A histidine on a helix of the target, a protein of peptidase inhibitor family I36, sits where the heavy and light chains of an antibody Fv meet. All structures and binding effects here are model predictions, and experiments might show something different.

The target sequence is: MFMVTPAQATTAYGCAYPGICYYQYHESWVGHDPDARYVDTYYQRLSSSAYDPNYVYNSRNDDGVLLYAAIDGGGSRTFCLFPNQYYRVTGETVYAMDIKDAPNCAY

The starting Fv is: VH: EVQLVQSGAEVKKPGESLRISCKGSGYTFTDHYIEWVRQMPGKGLEWMGDIDTEAGSATYSPSFQGHVTISADKSISTAYLQWSSLKASDTAMYYCARGGPKGKSKFDYWGQGTLVTVSS VL: DIVMTQTPLSLPVTPGEPASISCKSSQSLFRAKTGKNYLTWYLQKPGQSPQLLIYWASKRYSGVPDRFSGSGSGTDFTLKISRVEAEDVGVYYCQNHLHEPPTFGQGTKLEIK

A model of the two together, with the target as the first chain:
């Protein structure tokens, strides 16, 4: 009888559940090797290893993450990244986050 | 023996569609990205985009976004580069290359190239 | 886009003599998490596909002769050939592999004079 050690479950984009993962570089994204991972469910500014990412991935199943962005040229916005979605950041700088209870960030 | 074998040379007219292929063998196809590189006659190398062959998701250079489509069929270990409407300026040699595992920092095996000629 | 600037663009060399090619990037290629510089060198011999020489700025790819060496960090990188041989003729390209898009330098044509 052949015994197979269970492989570690494949995590999308190298982001282990229940993290929100940040990819500052092309190499980070294509390598599935996030530069930062966050699990805490409160507002926080991104560390220097997460700040101004090229990509953000939400590995959570039931929780959205609010992302806070400064728009190139001026202004700002806040938007929700839904569970199991990624976002390619262009034309703006994501600088803060807040994991919410609802998948649409309503609460 | 890792190999990337590309489809043969094409002669097309402006406005025609085209799909060229890159078949990988000698390795687990879904463990590596496939990269596409253009070389215009007498010019240098230009990165066009790549594809996560497991997930099927593509990333494009801004110069090529909306101009070409990159796709893959992992059941036959083949990646594709396609145009819905060719232009004369698409005349070039097109290479596919294998990215490192999980897309790491090197294009270690290259296809032989596909020459595409687009002329009226 | 990150700009990769190679010098010289044309490099005539006498066989047996050293050669040196510079590559400068408009942004740092150093990634602190890994401690690596994501600069790659390729050679395209006449009529052939490109072939990988050096990755991570200084690591020789398997089968590449040790007369090829890479160095540098941050924004400034160098490829050196300690003793040029006739088979080294072709166009050398550096590539940024850290930033999107992973752009190539414009190439350096190495010729025997």
């Amino acid at each position: 009888m052949f015994m197979v050690t269970p492989a570690q479950a494949t995590t999308a984009y190298g982001c282990a559940y229940p993290g929100i993962c940040y990819y500052q570089y092309h190499e980070s994204w294509v390598g599935h090797d996030p530069d930062a991972r966050y699990v805490d469910t409160y507002y926080q500014r991104l560390s220097s290893s997460a700040y101004d990412p090229n990509y953000v991935y939400n590995s959570r199943n039931d929780d959205g993450v609010l992302l806070y962005a400064a728009i190139d040229g001026g202004g700002s916005r806040t938007f929700c990244l839904f569970p199991n979605q990624y976002y390619r950041v262009t034309g703006e700088t994501v600088y803060a986050m807040d994991i919410k209870d609802a998948p649409n960030c309503a609460y | 023996e890792v190999q990337l074998v590309q489809s043969g040379a094409e002669v097309k007219k402006p406005g025609e569609s085209l799909r060229i292929s890159c078949k990988g063998s000698g390795y687990t196809f879904t463990d590596h990205y496939i990269e596409w590189v253009r070389q215009m006659p007498g010019k240098g190398l230009e990165w066009m985009g790549d594809i996560d062959t497991e997930a099927g998701s593509a990333t494009y250079s801004p110069s090529f976004q909306g101009h070409v489509t990159i796709s893959a069929d992992k059941s036959i270990s083949t990646a594709y580069l396609q145009w819905s409407s060719l232009k004369a300026s698409d005349t070039a040699m097109y290479y596919c290359a294998r990215g490192g595992p999980k897309g790491k920092s090197k294009f270690d095996y290259w296809g032989q190239g596909t020459l595409v000629t687009v002329s009226s | 886009d990150i700009v990769m600037t190679q010098t010289p663009l044309s490099l005539p060399v006498t066989p047996g003599e050293p050669a040196s090619i510079s590559c400068k990037s408009s942004q740092s290629l150093f990634r602190a998490k890994t401690g690596k510089n994501y600069l790659t060198w390729y050679l395209q011999k006449p009529g052939q596909s490109p072939q990988l020489l050096i990755y991570w700025a200084s690591k020789r790819y398997s089968g590449v002769p040790d007369r090829f060496s890479g160095s540098g960090s941050g924004t400034d990188f160098t490829l050196k050939i300690s003793r040029v041989e006739a088979e080294d003729v072709g166009v050398y390209y550096c590539q940024n592999h850290l930033h999107e898009p992973p752009t190539f330098g414009q190439g350096t044509k190495l010729e025997i004079k």

Numbering runs sequentially along each chain, not by an antibody scheme. The histidine is target H26, and it rests against heavy-chain W47 and light-chain E100 and P102. Each mutant is built on the best design so far, called the baseline.

We begin with heavy-chain D52N/light-chain K33R. The aspartate hydrogen-bonds to target H32, while the lysine forms a salt bridge with target D33 and bonds to the backbone of target P34. As far as binding goes, the pair is predicted to be strongly detrimental. No reliable pose emerges, so either seemingly conservative change could be responsible.

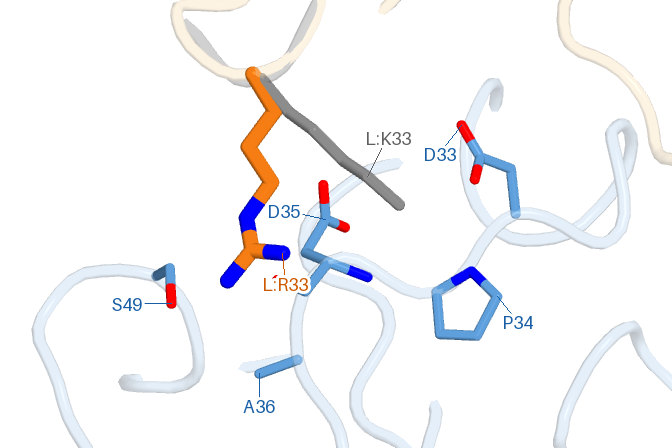
Light-chain K33R is overlaid on the baseline pose, old side chain gray and new orange, with target D33, P34 and D35 in blue. In every panel, a dashed line is a polar contact in that particular model; the text follows the consensus of the predictions, so the two can differ.

Heavy-chain Y33F/light-chain Y38F removes hydroxyls. The heavy-chain tyrosine touches target V30 and hydrogen-bonds to target H32; the light-chain one lies against target E27. This mutant ends up binding worse in the model. Its placement is uncertain, though losing the bond to H32 may contribute.

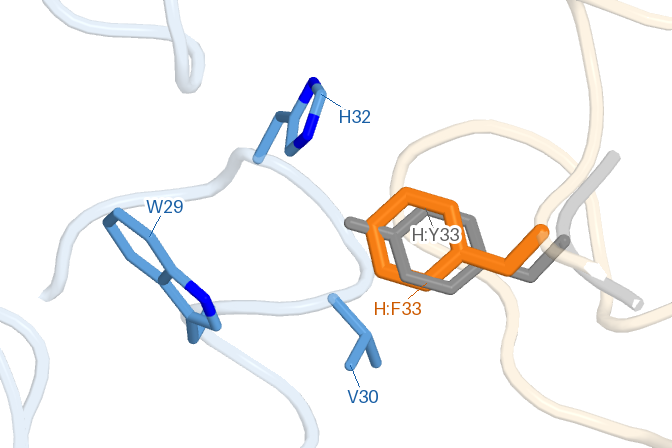
Heavy-chain Y33F is shown beside target W29, V30 and H32.

Light-chain K33Y changes only the lysine that pairs with target D33. Once it is in the sequence, affinity is expected to be far lower. The model cannot place the mutant confidently. A neutral ring cannot make a salt bridge, which suggests that this acidic patch prefers lysine.

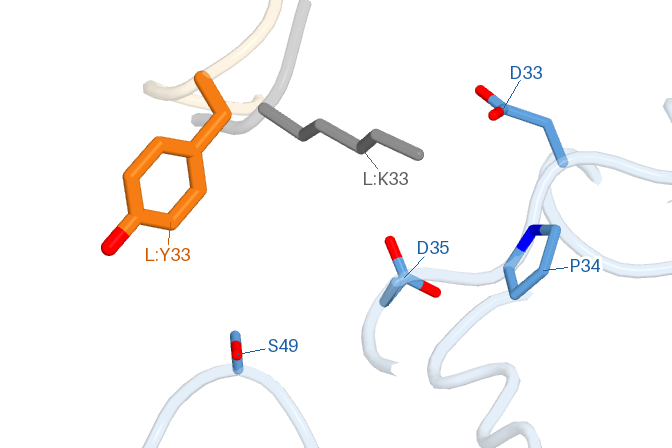
Light-chain K33Y is overlaid on the baseline pose near target D33, P34 and D35.

Heavy-chain K102V alters a CDR-H3 residue that lies against target G31 and bonds to it backbone to backbone. Against the target, this mutant is predicted to perform far worse than the baseline. There is no dependable pose, but a beta-branched side chain may disfavor the loop shape needed here.

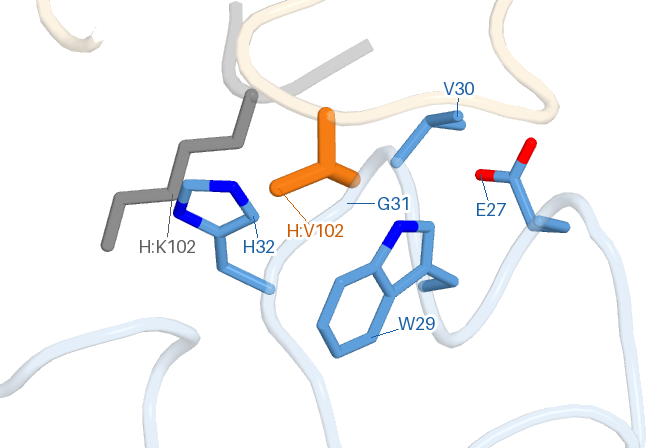
Heavy-chain K102V is overlaid on the baseline pose near target V30, G31 and H32.

Heavy-chain K102I/light-chain L98M replaces the same lysine, plus a CDR-L3 leucine that touches target Y25 and shares backbone hydrogen bonds with target H26 and E27. For predicted binding, the pair is very damaging. The complex is again uncertain. Isoleucine is also beta-branched, although the methionine may share the blame.

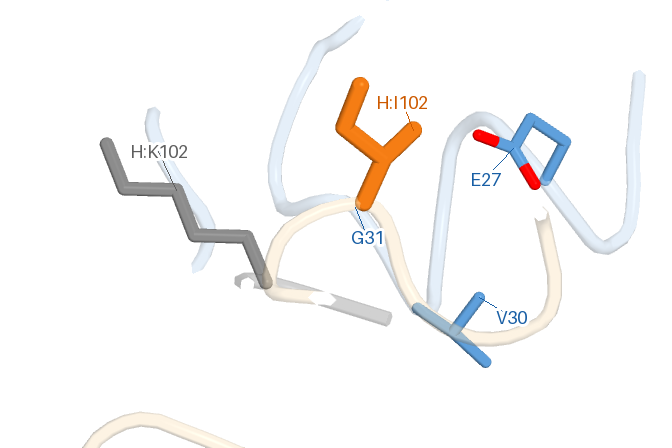
Heavy-chain K102I is overlaid on the baseline pose near target E27, V30 and G31.

Heavy-chain Y33I/G99L replaces the CDR-H1 tyrosine touching target V30 and H32, and a CDR-H3 glycine with no steady contact. The Fv ends up binding better in the model, and this mutant becomes the baseline. Both new side chains pack against V30, plausibly burying it well enough to offset the tyrosine's lost hydrogen bond. Heavy-chain A55 and S57 now reach target Y13, while heavy-chain K102 and S105 lose backbone bonds to target G31 and E27.

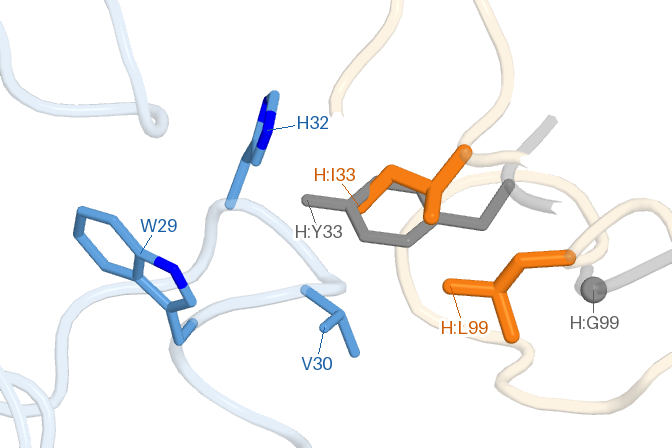
Heavy-chain Y33I/G99L is shown with target W29, V30 and H32.

Light-chain E100K reverses the charge of a glutamate that hydrogen-bonds to target H26 and Y55 and pairs with target R88. With it in place, computed affinity is far lower. No convincing pose is found, probably because lysine faces a like charge in R88.

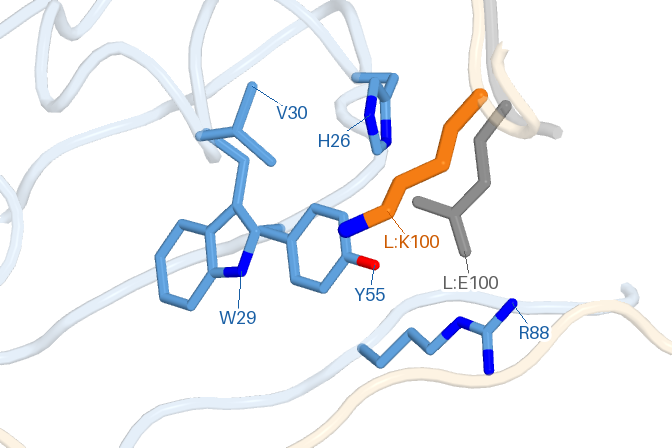
Light-chain E100K is overlaid on the baseline pose near target H26, Y55 and R88.

Light-chain R31N shortens a CDR-L1 arginine that lies along target Y25 and S28 and forms salt bridges with target D33 and D35. The mutant is predicted to fare far worse than the baseline. Its pose is unresolved, but asparagine presumably lacks both the reach and the charge for those aspartates.

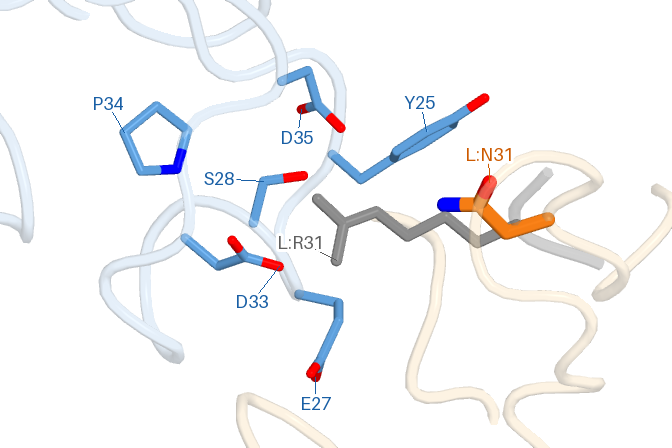
Light-chain R31N is overlaid on the baseline pose near target Y25, S28, D33 and D35.

Light-chain H99L/E100W replaces a histidine touching target Y25 and the glutamate paired with target R88. As far as modelled binding goes, this is strongly detrimental. Leucine still touches Y25 and tryptophan lies against target H26 and R88, but the glutamate's polar bonds vanish, and heavy-chain A55 leaves target Y13. Packing seems a poor substitute for matched charge.

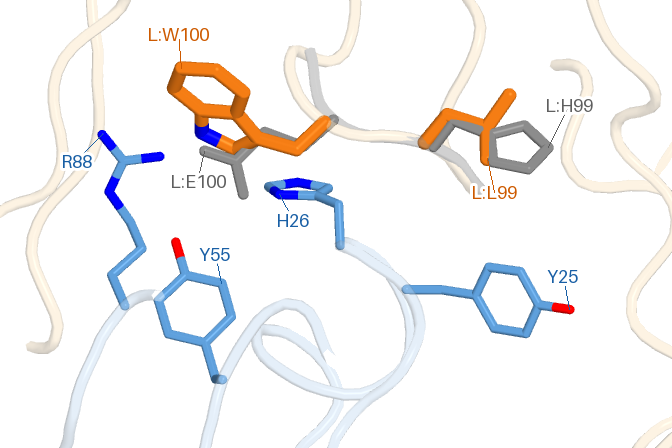
Light-chain H99L/E100W is shown with target Y25, H26, Y55 and R88.

Light-chain A32I enlarges a CDR-L1 residue with no lasting target contact. The Fv is predicted to bind about as well as before, so the change is not kept. Isoleucine finds no partner either, and a new bond from heavy-chain Q65 to target R88 brings no evident gain.

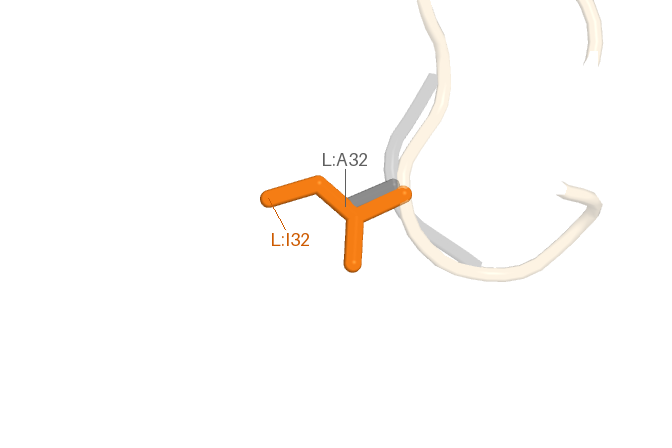
Light-chain A32I is shown with no target residue close enough to draw.

Heavy-chain S57W/light-chain K33N replaces a CDR-H2 serine that bonds to target Y13 and touches target Y86, along with the lysine paired with target D33. Once both are in, expected affinity is far lower. No trustworthy pose results; crowding by tryptophan and loss of the salt bridge are both plausible causes.

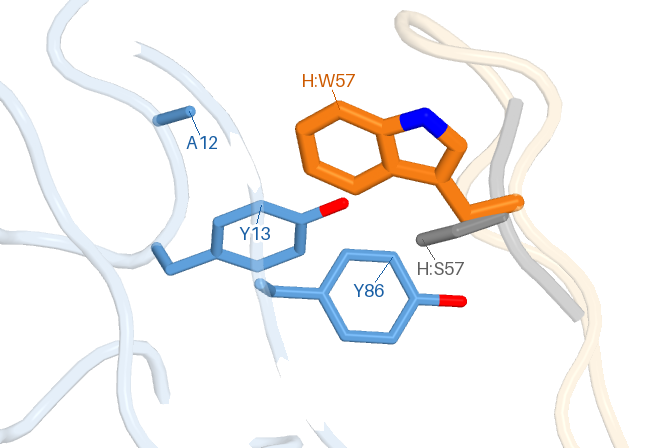
Heavy-chain S57W is overlaid on the baseline pose near target A12, Y13 and Y86.

Heavy-chain S57V/K106R changes that serine and a CDR-H3 lysine with no steady contact. Against the target, the modelled mutant performs worse than the baseline. Neither new residue engages, and the pose shifts, costing heavy-chain D52 its bond to target H32 and removing packing at target Y13 and Y55. The serine hydroxyl may help hold CDR-H2 in place.

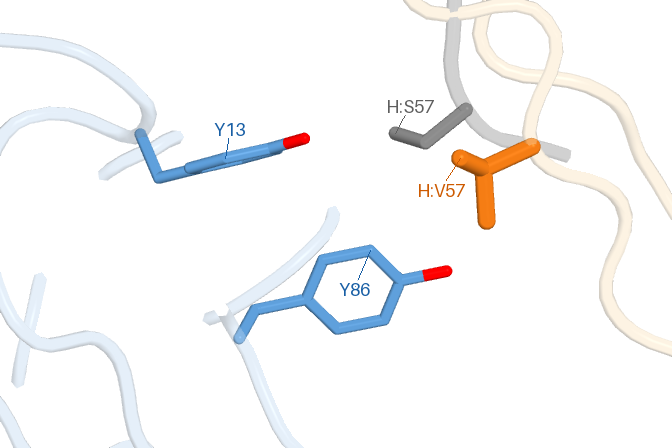
Heavy-chain S57V is shown with target Y13 and Y86.

Heavy-chain S105W/light-chain L98D replaces a serine that hydrogen-bonds to target E27 and the leucine lying against target Y25 and E27. For binding, the pair is predicted to be highly detrimental. The pose is uncertain, but aspartate could repel E27 and tryptophan could crowd it.

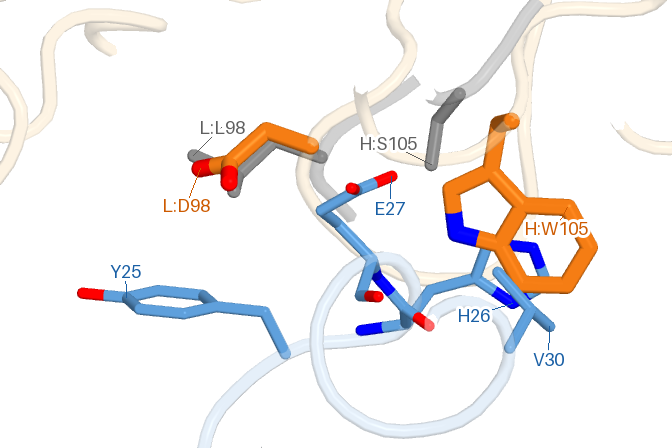
Heavy-chain S105W/light-chain L98D is overlaid on the baseline pose near target Y25, H26 and E27.

Heavy-chain A55Q/light-chain H97R changes an alanine touching target Y13 and a histidine that only grazes target H26 and E27. The Fv ends up with better predicted binding, and both changes join the baseline. Glutamine spans target A12 and Y13, while arginine merely brushes the helix. The wider packing may help, as may positive charge near E27, but neither change is tested alone.

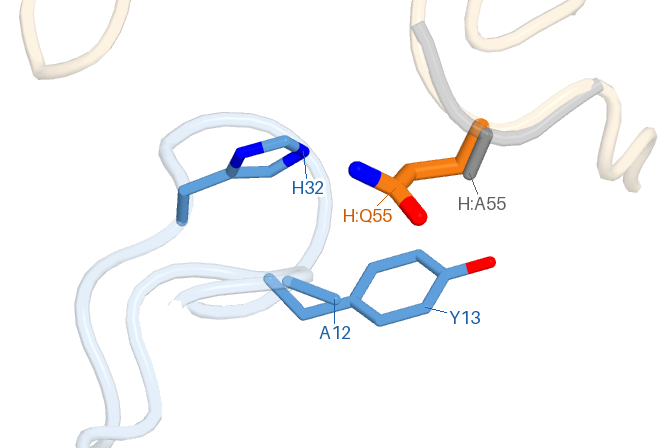
Heavy-chain A55Q is shown with target A12, Y13 and H32.

Heavy-chain K106Y returns to the CDR-H3 lysine that has no steady partner. With tyrosine there, affinity is predicted to be higher, and the change is carried forward. Tyrosine makes no lasting target contact either, so the contacts do not explain the gain.

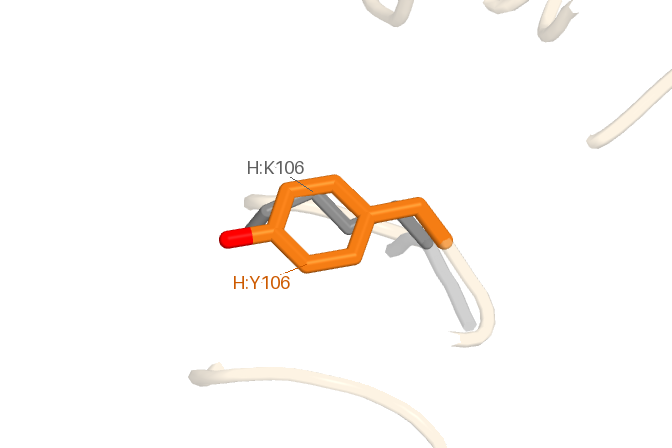
Heavy-chain K106Y is shown with no target residue close enough to draw.

Heavy-chain I33A/S57I replaces the isoleucine on target V30 and the serine bonded to target Y13. This mutant performs worse than the baseline in the model. Alanine falls short of V30, and the new isoleucine touches target Y86 without bonding to Y13. Heavy-chain Q55 also leaves target A12, and heavy-chain Y60 and Q65 release target R88. Lost packing and lost hydrogen bonds may both contribute.

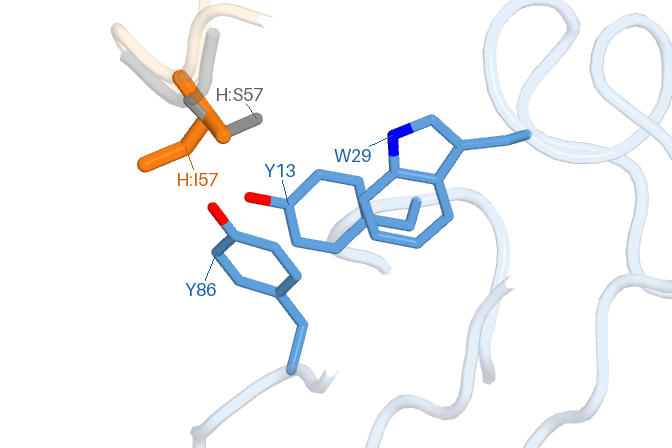
Heavy-chain S57I is shown with target Y13, W29 and Y86.

Light-chain F30L trims a CDR-L1 residue with no steady target contact. As far as predicted binding goes, it is neutral, and the baseline stands. Leucine also stays unengaged, which probably explains the indifference.

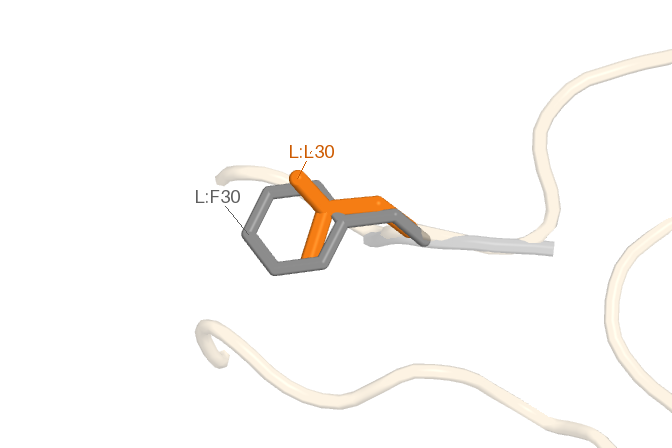
Light-chain F30L is shown with no target residue close enough to draw.

The best design carries heavy-chain Y33I/A55Q/G99L/K106Y and light-chain H97R. Its interface is modelled with confidence, and it is predicted to bind far better than the starting Fv.

Its sequence is: VH: EVQLVQSGAEVKKPGESLRISCKGSGYTFTDHIIEWVRQMPGKGLEWMGDIDTEQGSATYSPSFQGHVTISADKSISTAYLQWSSLKASDTAMYYCARLGPKGKSYFDYWGQGTLVTVSS VL: DIVMTQTPLSLPVTPGEPASISCKSSQSLFRAKTGKNYLTWYLQKPGQSPQLLIYWASKRYSGVPDRFSGSGSGTDFTLKISRVEAEDVGVYYCQNRLHEPPTFGQGTKLEIK

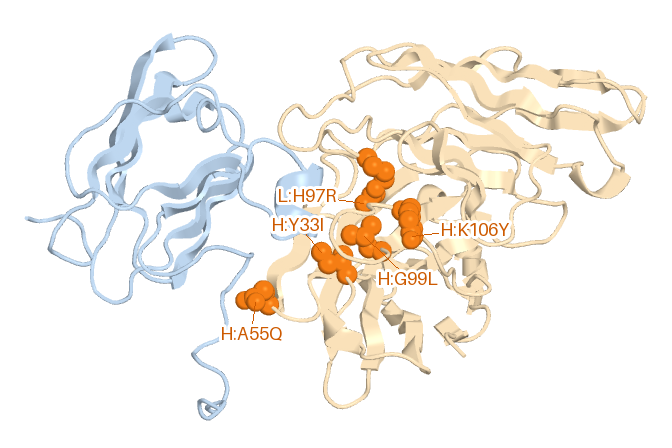
The final complex shows the target in pale blue and the Fv in pale orange, with side chains that differ from the start as orange spheres.

The predictions favor matched charges on the light chain: R31 and K33 facing the target's D33 and D35 patch, and E100 facing target R88. Along the helix, they favor keeping light-chain L98 and heavy-chain D52, K102 and S105, and placing the aliphatic pair of heavy-chain I33 and L99 against target V30. Near target Y13, they favor a small hydroxyl at heavy-chain 57 and glutamine at heavy-chain 55, the latter tested only alongside light-chain R97. Tyrosine at heavy-chain 106 is preferred for reasons that remain unclear.

The changes to avoid are those that remove or reverse the paired light-chain charges or put a beta-branched residue at heavy-chain 102. With less certainty, since the evidence comes from combined changes, the predictions also disfavor hydrophobic bulk at heavy-chain 57 and an acid or a large ring beside target E27.